# Single-residue variants of a nanobody directed at FlgN

The surface covered by the nanobody lay across two helical stretches of the flagellar biosynthesis protein FlgN from Desulfovibrionales. It consisted of an alanine- and leucine-rich patch bordered by charged side chains. All structures were computed models, and all binding outcomes were predictions drawn from them, not measurements.

Target sequence: MPEDMFERIVNLGRQEAVHLAAEDTEGLAAVLSEREEAINAFIQAGPGEKREAFLDKLTKLQDMNARLRHEARALHRSLKEELLRLRSENRRLGGYRGSAIVTPMNSLLVSRRG

Starting nanobody (VHH) sequence: EVQLVESGGGLVQPGGSLRLSCAASGFNFSGYFMSWVRQAPGKGLEWIGRIFGEAIAAYNPSLESLVTISRDNSKNTLYLQMNSLRAEDTATYYCARARPLSRPRNYLKALDVWGQGTTVTVSS

The two are predicted to dock like this:
Amino acid sequence: MPEDMFERIVNLGRQEAVHLAAEDTEGLAAVLSEREEAINAFIQAGPGEKREAFLDKLTKLQDMNARLRHEARALHRSLKEELLRLRSENRRLGGYRGSAIVTPMNSLLVSRRG
Amino acid sequence: EVQLVESGGGLVQPGGSLRLSCAASGFNFSGYFMSWVRQAPGKGLEWIGRIFGEAIAAYNPSLESLVTISRDNSKNTLYLQMNSLRAEDTATYYCARARPLSRPRNYLKALDVWGQGTTVTVSS
């Protein structure tokens, strides 16, 4: 059902946002793959008899995807800049160690590039 | 000058709801994680959650059912919605600006600019 496909894609987008904010690389990778497959299936199924409703949903998905991409790229850039700053600070300070104040969430590095 | 100013604190009854605001100025608000942190009387700091942009948010699992963080980048304002408040939620609530971390085991360490706090008292 096209509305079930749409709602699934929206929910996967929400999950992607949570994984990005938690810097959960493993969870993010799984959701990205699943969302891509769901979007492809939605497009392949096509409009059927409700062409206007399909095009409205496709526009909403494109807008959501563009926003997630834009914010994820900005976050990823900020992460890269912070990693470079911490590397420089650790060399200067010699042996800096963070304290373990917050636990027990597993937090993984978001994707690296370059 | 970078500034964060919290407002909306006060007295509320158990089971009630409250929305806190944080007005930000002096920096590119949309480019940072913004966080909420609280400190109960005589206790240490407790991280509540953080948000980047308008969509990318994460929460302290023990508080996730109680709170919602949002922001309006056009107004440079961060919000904390709290529901079903209990006496143990009595605290000073701070907003803070955060740098992102590659391994955010210590979300509090990432906070480089703090507001002065707004006090919430939950009492019958």

Residues were numbered sequentially along each chain, not by an antibody scheme. Every edit was made in the binder, on the best design so far (the current lead), which was initially the starting nanobody.

## 1. Leu101 to Asn

In the Leu101 to Asn mutant, the binder's predicted hold on the target was essentially unchanged. The pose shifted, but either residue at this CDR3 position hydrogen-bonded to target Glu23 through its backbone, which may explain the tolerance for a polar side chain. Leu101 was retained.

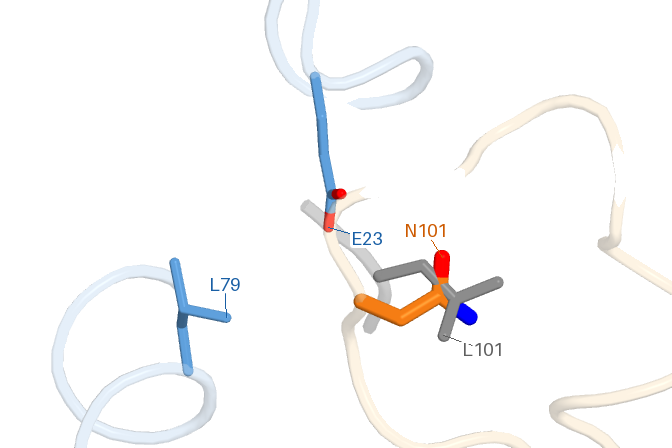
Leu101 to Asn, with the old side chain in gray, the new one in orange, and target Glu23 and Leu79 in blue. Only one of the repeated predictions is pictured each time, with dashes for its possible hydrogen bonds; the text counts only contacts that most of the models share.

## 2. Gly53 to His

With Gly53 changed to His, the hold was predicted to loosen. This CDR2 glycine had only grazed target Glu71, and the mutant could not be placed reliably on FlgN. The loop may have needed the flexibility or small size of glycine, which was kept.

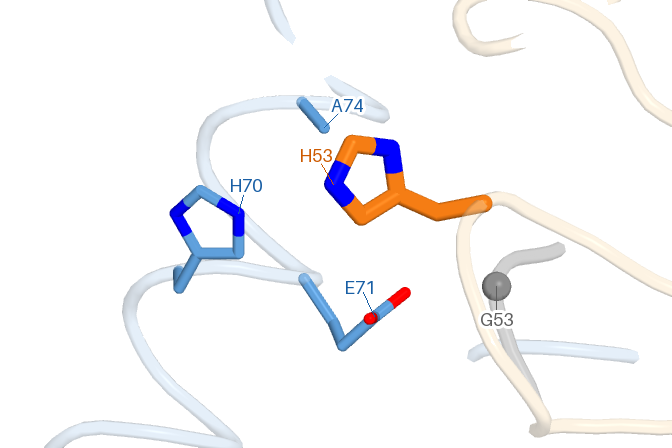
Gly53 to His, with target His70, Glu71 and Ala74.

## 3. Lys109 to Phe

The Lys109 to Phe substitution greatly reduced predicted affinity and was dropped. Lys109 of CDR3 had made no consistent contact with the target, yet the mutant lacked a dependable binding mode. The contacts did not explain the loss.

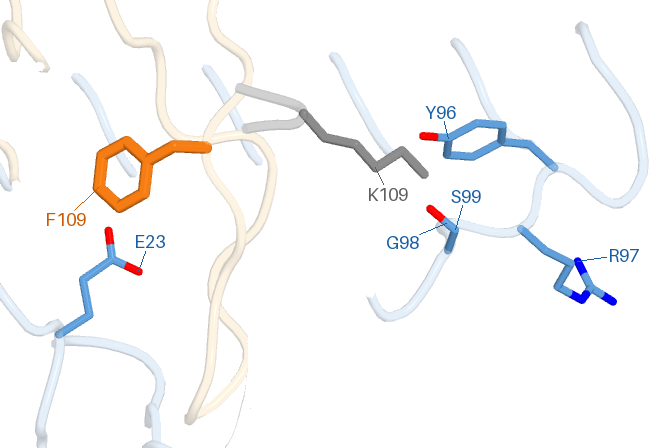
Lys109 to Phe, with target Glu23, Tyr96 and Arg97.

## 4. Ser102 to His

In the Ser102 to His mutant, modelled binding was about as strong as before. The CDR3 serine had brushed target Glu23, whereas histidine formed a backbone hydrogen bond to it in a shifted pose. That bond brought no evident net benefit, and Ser102 stayed.

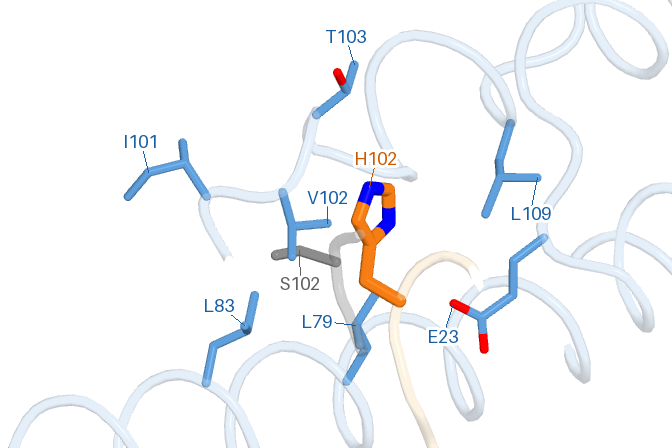
Ser102 to His, with target residues including Glu23, Leu79 and Leu83.

## 5. Ala58 to Asp

With Ala58 changed to Asp, the computed hold loosened sharply. The CDR2 alanine had rested against target Ala21 and Ala22, and no reliable complex was obtained with aspartate. A carboxylate would probably have had to shed water against these methyl groups without gaining a polar partner. The edit was set aside.

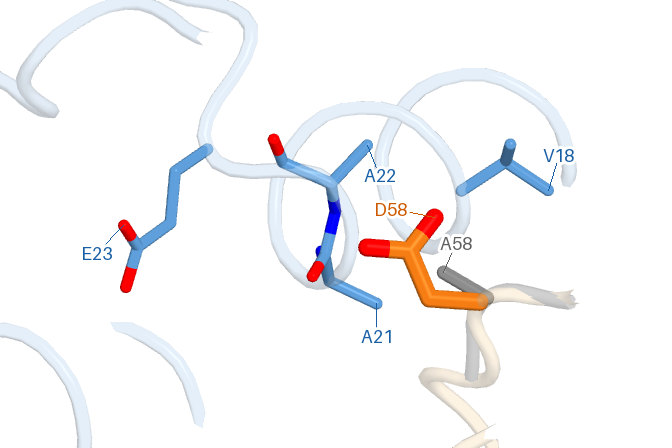
Ala58 to Asp, with target Val18, Ala21, Ala22 and Glu23.

## 6. Gly53 to Asn

The Gly53 to Asn substitution severely reduced predicted affinity. The glancing contact with target Glu71 gave way to an uncertain placement of the whole binder. Asparagine was more damaging than the larger histidine, so bulk alone seemed an unlikely cause, and a backbone shape best served by glycine remained plausible. Gly53 was again kept.

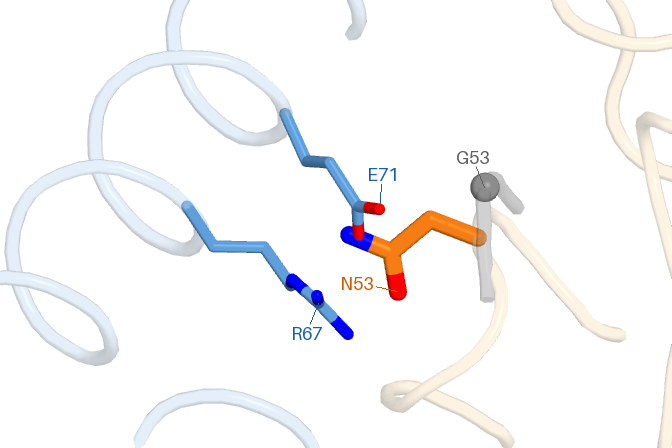
Gly53 to Asn, with target Arg67 and Glu71.

## 7. Arg105 to Tyr

In the Arg105 to Tyr mutant, the predicted hold was much the same. The CDR3 arginine had only skimmed target Thr103, and tyrosine found no lasting partner, consistent with a peripheral position. The current lead was unchanged.

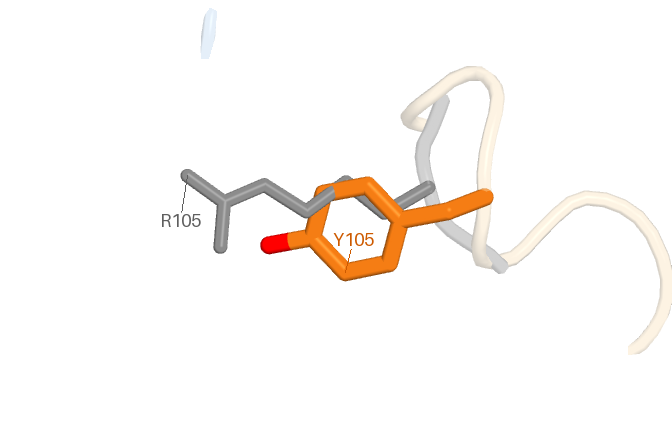
Arg105 to Tyr, with no target residue near enough to be drawn.

## 8. Ala57 to Lys

With Ala57 changed to Lys, the hold was predicted to tighten. Both residues made only marginal contact with target Ala17, Val18 and Ala21, but the pose shifted and binder Phe52 gained packing against target Ser78. The benefit of this CDR2 edit may therefore have been indirect, arising from how the loop was seated. The mutant became the current lead.

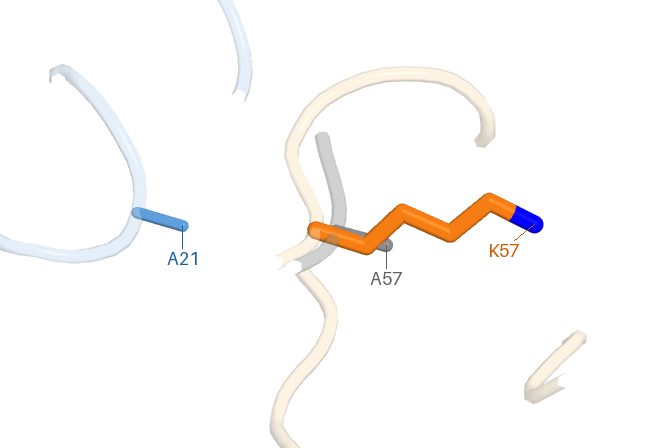
Ala57 to Lys, with target Ala21.

## 9. Ala55 to Asp

The Ala55 to Asp substitution sharply lowered computed affinity and was not kept. Ala55 of CDR2 had lain against target Arg67 and made a backbone hydrogen bond to target Glu71, whereas the mutant had no well-defined pose. Although Arg67 offered an opposite charge, repulsion from Glu71 or the cost of burying a carboxylate may have prevailed.

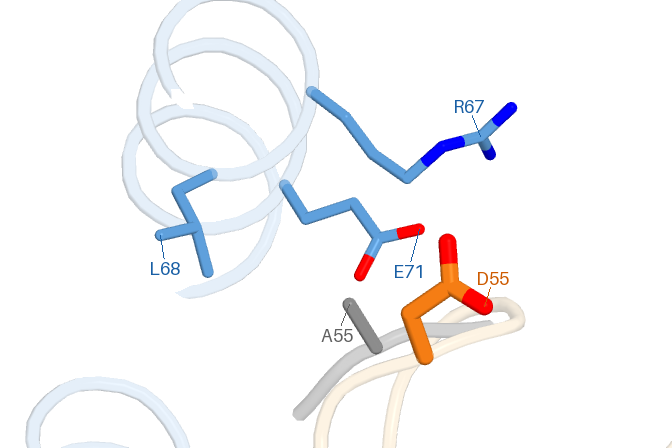
Ala55 to Asp, with target Arg67, Leu68 and Glu71.

## 10. Phe52 to Arg

In the Phe52 to Arg mutant, the modelled hold was far weaker. The CDR2 ring had covered target Ala74, Leu75 and Ser78. Arginine still packed against Ala74 and hydrogen-bonded to its backbone and to Ser78, but no longer engaged Leu75.

As the pose shifted, binder Phe33 also left target Leu75, and binder Glu54 and Ala55 lost their backbone bonds to target Glu71. New contacts from binder Phe33 and Arg103 to target Glu23, and from binder Ile56 to target Ala17, apparently could not compensate. Phe52 was retained.

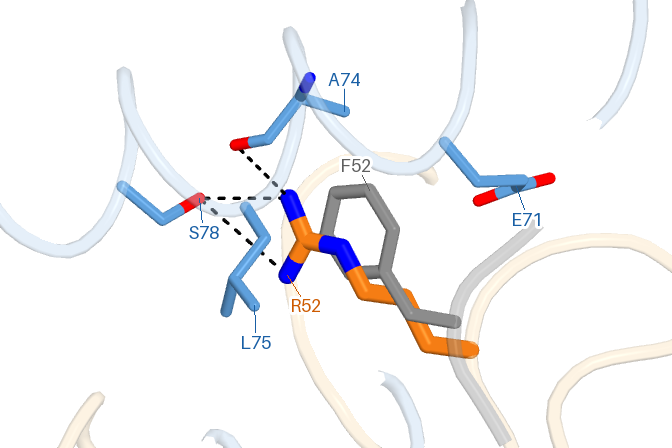
Phe52 to Arg, with target Glu71, Ala74, Leu75 and Ser78.

## 11. Ala58 to Val

With Ala58 changed to Val, the predicted hold tightened. In the current lead, alanine had scarcely reached target Val18 and Ala21. Valine packed against both, and binder Arg99 gained packing against target Glu82. Unlike aspartate, the branched hydrocarbon probably filled the gap while matching its nonpolar surroundings. Val58 was carried forward with Lys57.

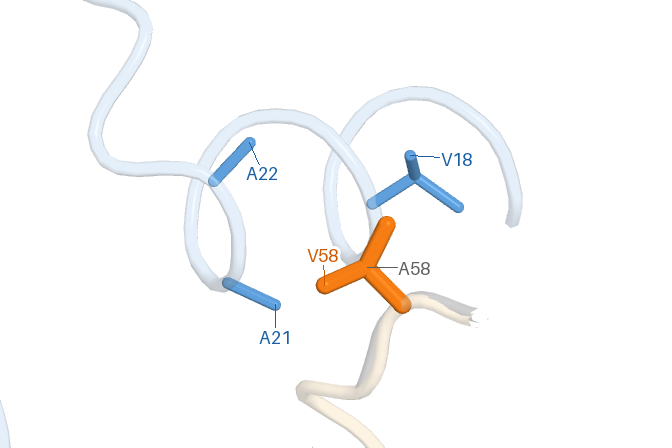
Ala58 to Val, with target Val18, Ala21 and Ala22.

## 12. Phe33 to Val

The Phe33 to Val substitution caused a large fall in predicted affinity. This CDR1 ring had bridged the two helical stretches at target Ala21 and Leu75, and without it the binder's position was uncertain. Valine, although hydrophobic, was presumably too short to span them. The edit was discarded.

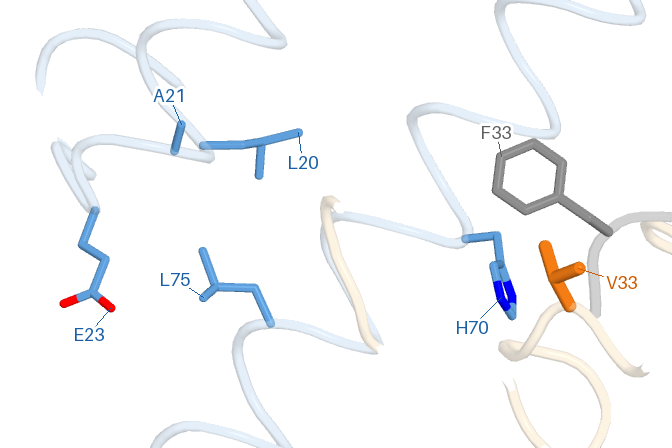
Phe33 to Val, with target residues including Leu20, Ala21 and Leu75.

## 13. Ala55 to Arg

In the Ala55 to Arg mutant, the computed hold was much weaker. Alanine had bonded through its backbone to target Glu71, but arginine yielded no trustworthy complex. Repulsion from target Arg67 was possible, though the earlier aspartate result suggested that either charge was poorly accommodated. The current lead stood.

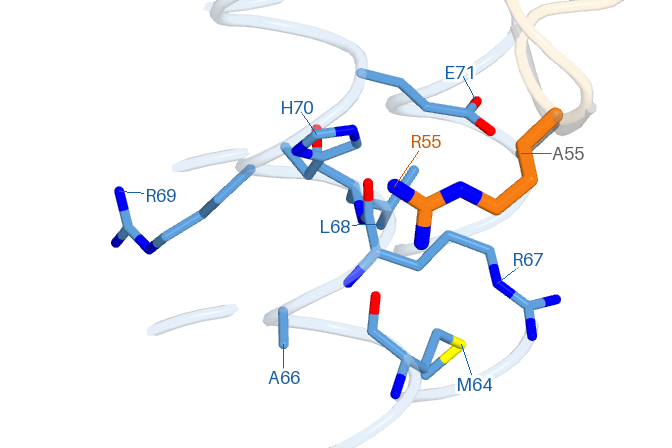
Ala55 to Arg, with target residues including Met64, Arg67, Leu68 and Glu71.

## 14. Ala55 to Met

With Ala55 changed to Met, the hold was expected to tighten. Methionine preserved the backbone bond to target Glu71 and packed against target Met64, Arg67, Leu68 and Glu71. Binder Ile56 gained its own backbone bond to Glu71, while binder Pro100 lost its packing against target Ser78.

A flexible, uncharged chain probably suited both the hydrophobic residues here and the aliphatic stems of the charged ones. Met55 joined Lys57 and Val58 in the current lead.

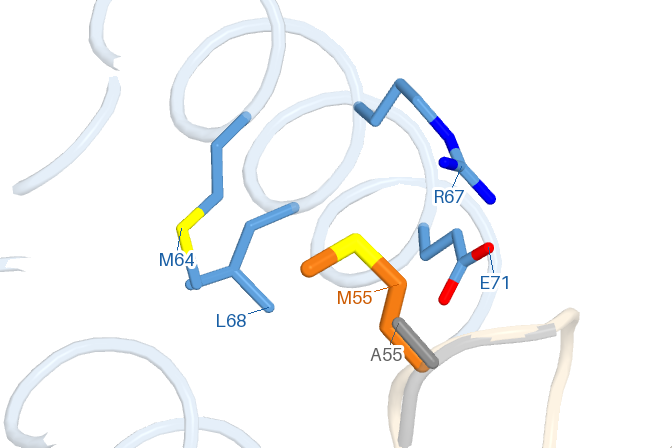
Ala55 to Met, with target Met64, Arg67, Leu68 and Glu71.

## 15. Val58 to Trp

The Val58 to Trp substitution greatly reduced modelled affinity. Tryptophan kept valine's contact with target Ala21 but lost target Val18. Backbone hydrogen bonds from binder Gly31, Ile56 and Ser102 to target Ser78, Glu71 and Glu23, respectively, also disappeared, although binder Pro100 regained Ser78. The indole was probably too bulky for a site that suited valine, and Val58 stayed.

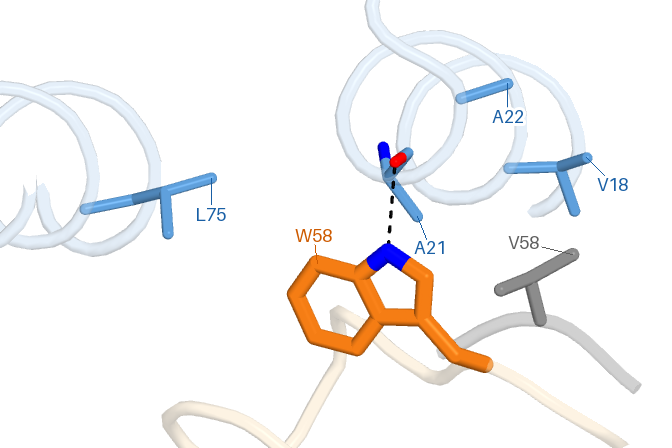
Val58 to Trp, with target Val18, Ala21, Ala22 and Leu75.

## 16. Arg50 to His

In the Arg50 to His mutant, the predicted hold was weaker. The CDR2 arginine had formed a salt bridge with target Glu23 and a hydrogen bond to the backbone of target Ala21. Histidine merely brushed Ala21, as might be expected of a shorter, largely neutral side chain. Arg50 was retained.

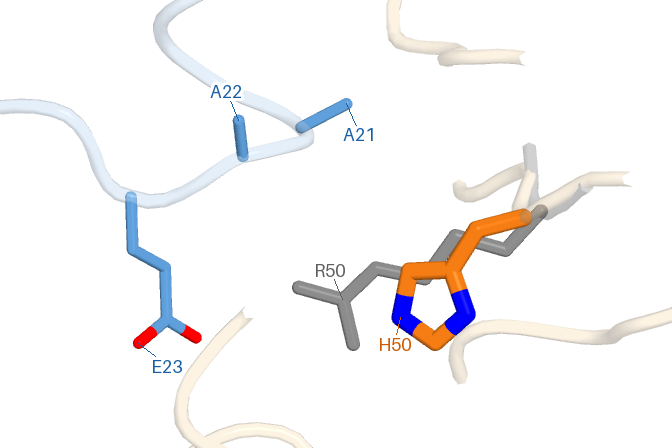
Arg50 to His, with target Ala21, Ala22 and Glu23.

## 17. Phe52 to Asn

With Phe52 changed to Asn, the computed hold loosened drastically. The ring had packed against target Ala74, Leu75 and Ser78, and its removal left no convincing binding mode. Together with the arginine mutant, this suggested that polar groups could not replace a broad nonpolar face here. The edit was dropped.

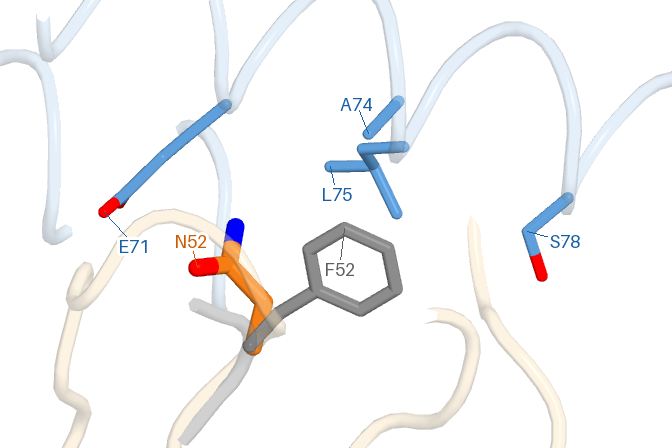
Phe52 to Asn, with target Glu71, Ala74, Leu75 and Ser78.

## 18. Ser102 to Thr

The Ser102 to Thr substitution was roughly neutral with respect to predicted affinity. In the current lead, serine already made a backbone hydrogen bond to target Glu23, and threonine preserved it. The added methyl group found no new partner, and Ser102 was kept.

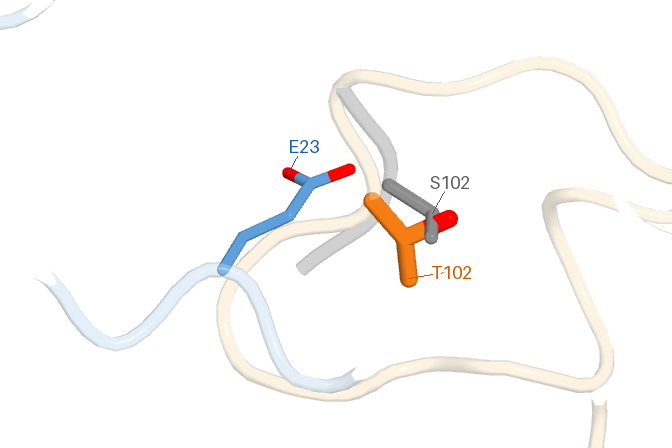
Ser102 to Thr, with target Glu23.

## The resulting design and the preferences of the site

The best design overall was mutant 14, which combined Ala55 to Met, Ala57 to Lys and Ala58 to Val. It was predicted to bind far better than the starting nanobody, and its interface was modelled with confidence.

Final sequence: EVQLVESGGGLVQPGGSLRLSCAASGFNFSGYFMSWVRQAPGKGLEWIGRIFGEMIKVYNPSLESLVTISRDNSKNTLYLQMNSLRAEDTATYYCARARPLSRPRNYLKALDVWGQGTTVTVSS

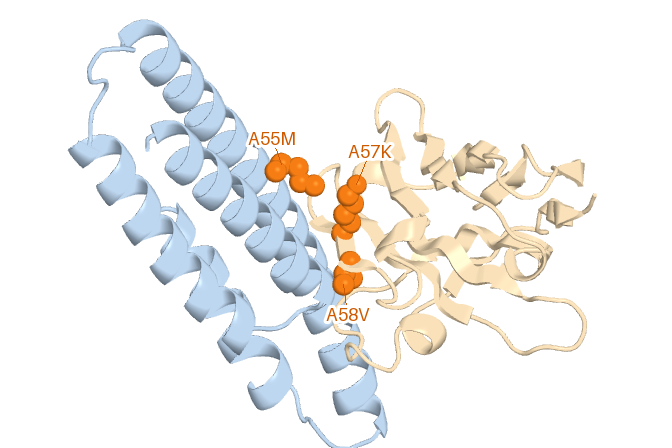
The whole final complex, with the target in pale blue, the binder in pale orange and the side chains that differ from the start as orange spheres.

The predictions favored a hydrophobic interface built mainly from CDR2. On the binder, this meant aromatic rings at positions 33 and 52 against target Leu75, a long uncharged side chain at 55 reaching target Met64 and Leu68, and a compact nonpolar one at 58 against target Val18 and Ala21. They also favored arginine at 50 opposite target Glu23, glycine at 53 and, for reasons the direct contacts left unclear, lysine at 57 and 109.

Binder Ile56 and Pro100 added packing, and binder Glu54 and Arg99 formed salt bridges with target Arg67 and Glu82, respectively, but none of these was varied. Binder positions 101, 102 and 105 tolerated the replacements tried. The predictions argued against charge at 55, an acidic or very bulky residue at 58, polar replacements at 52, shorter side chains at 33 or 50, and any of the side chains tested in place of Gly53.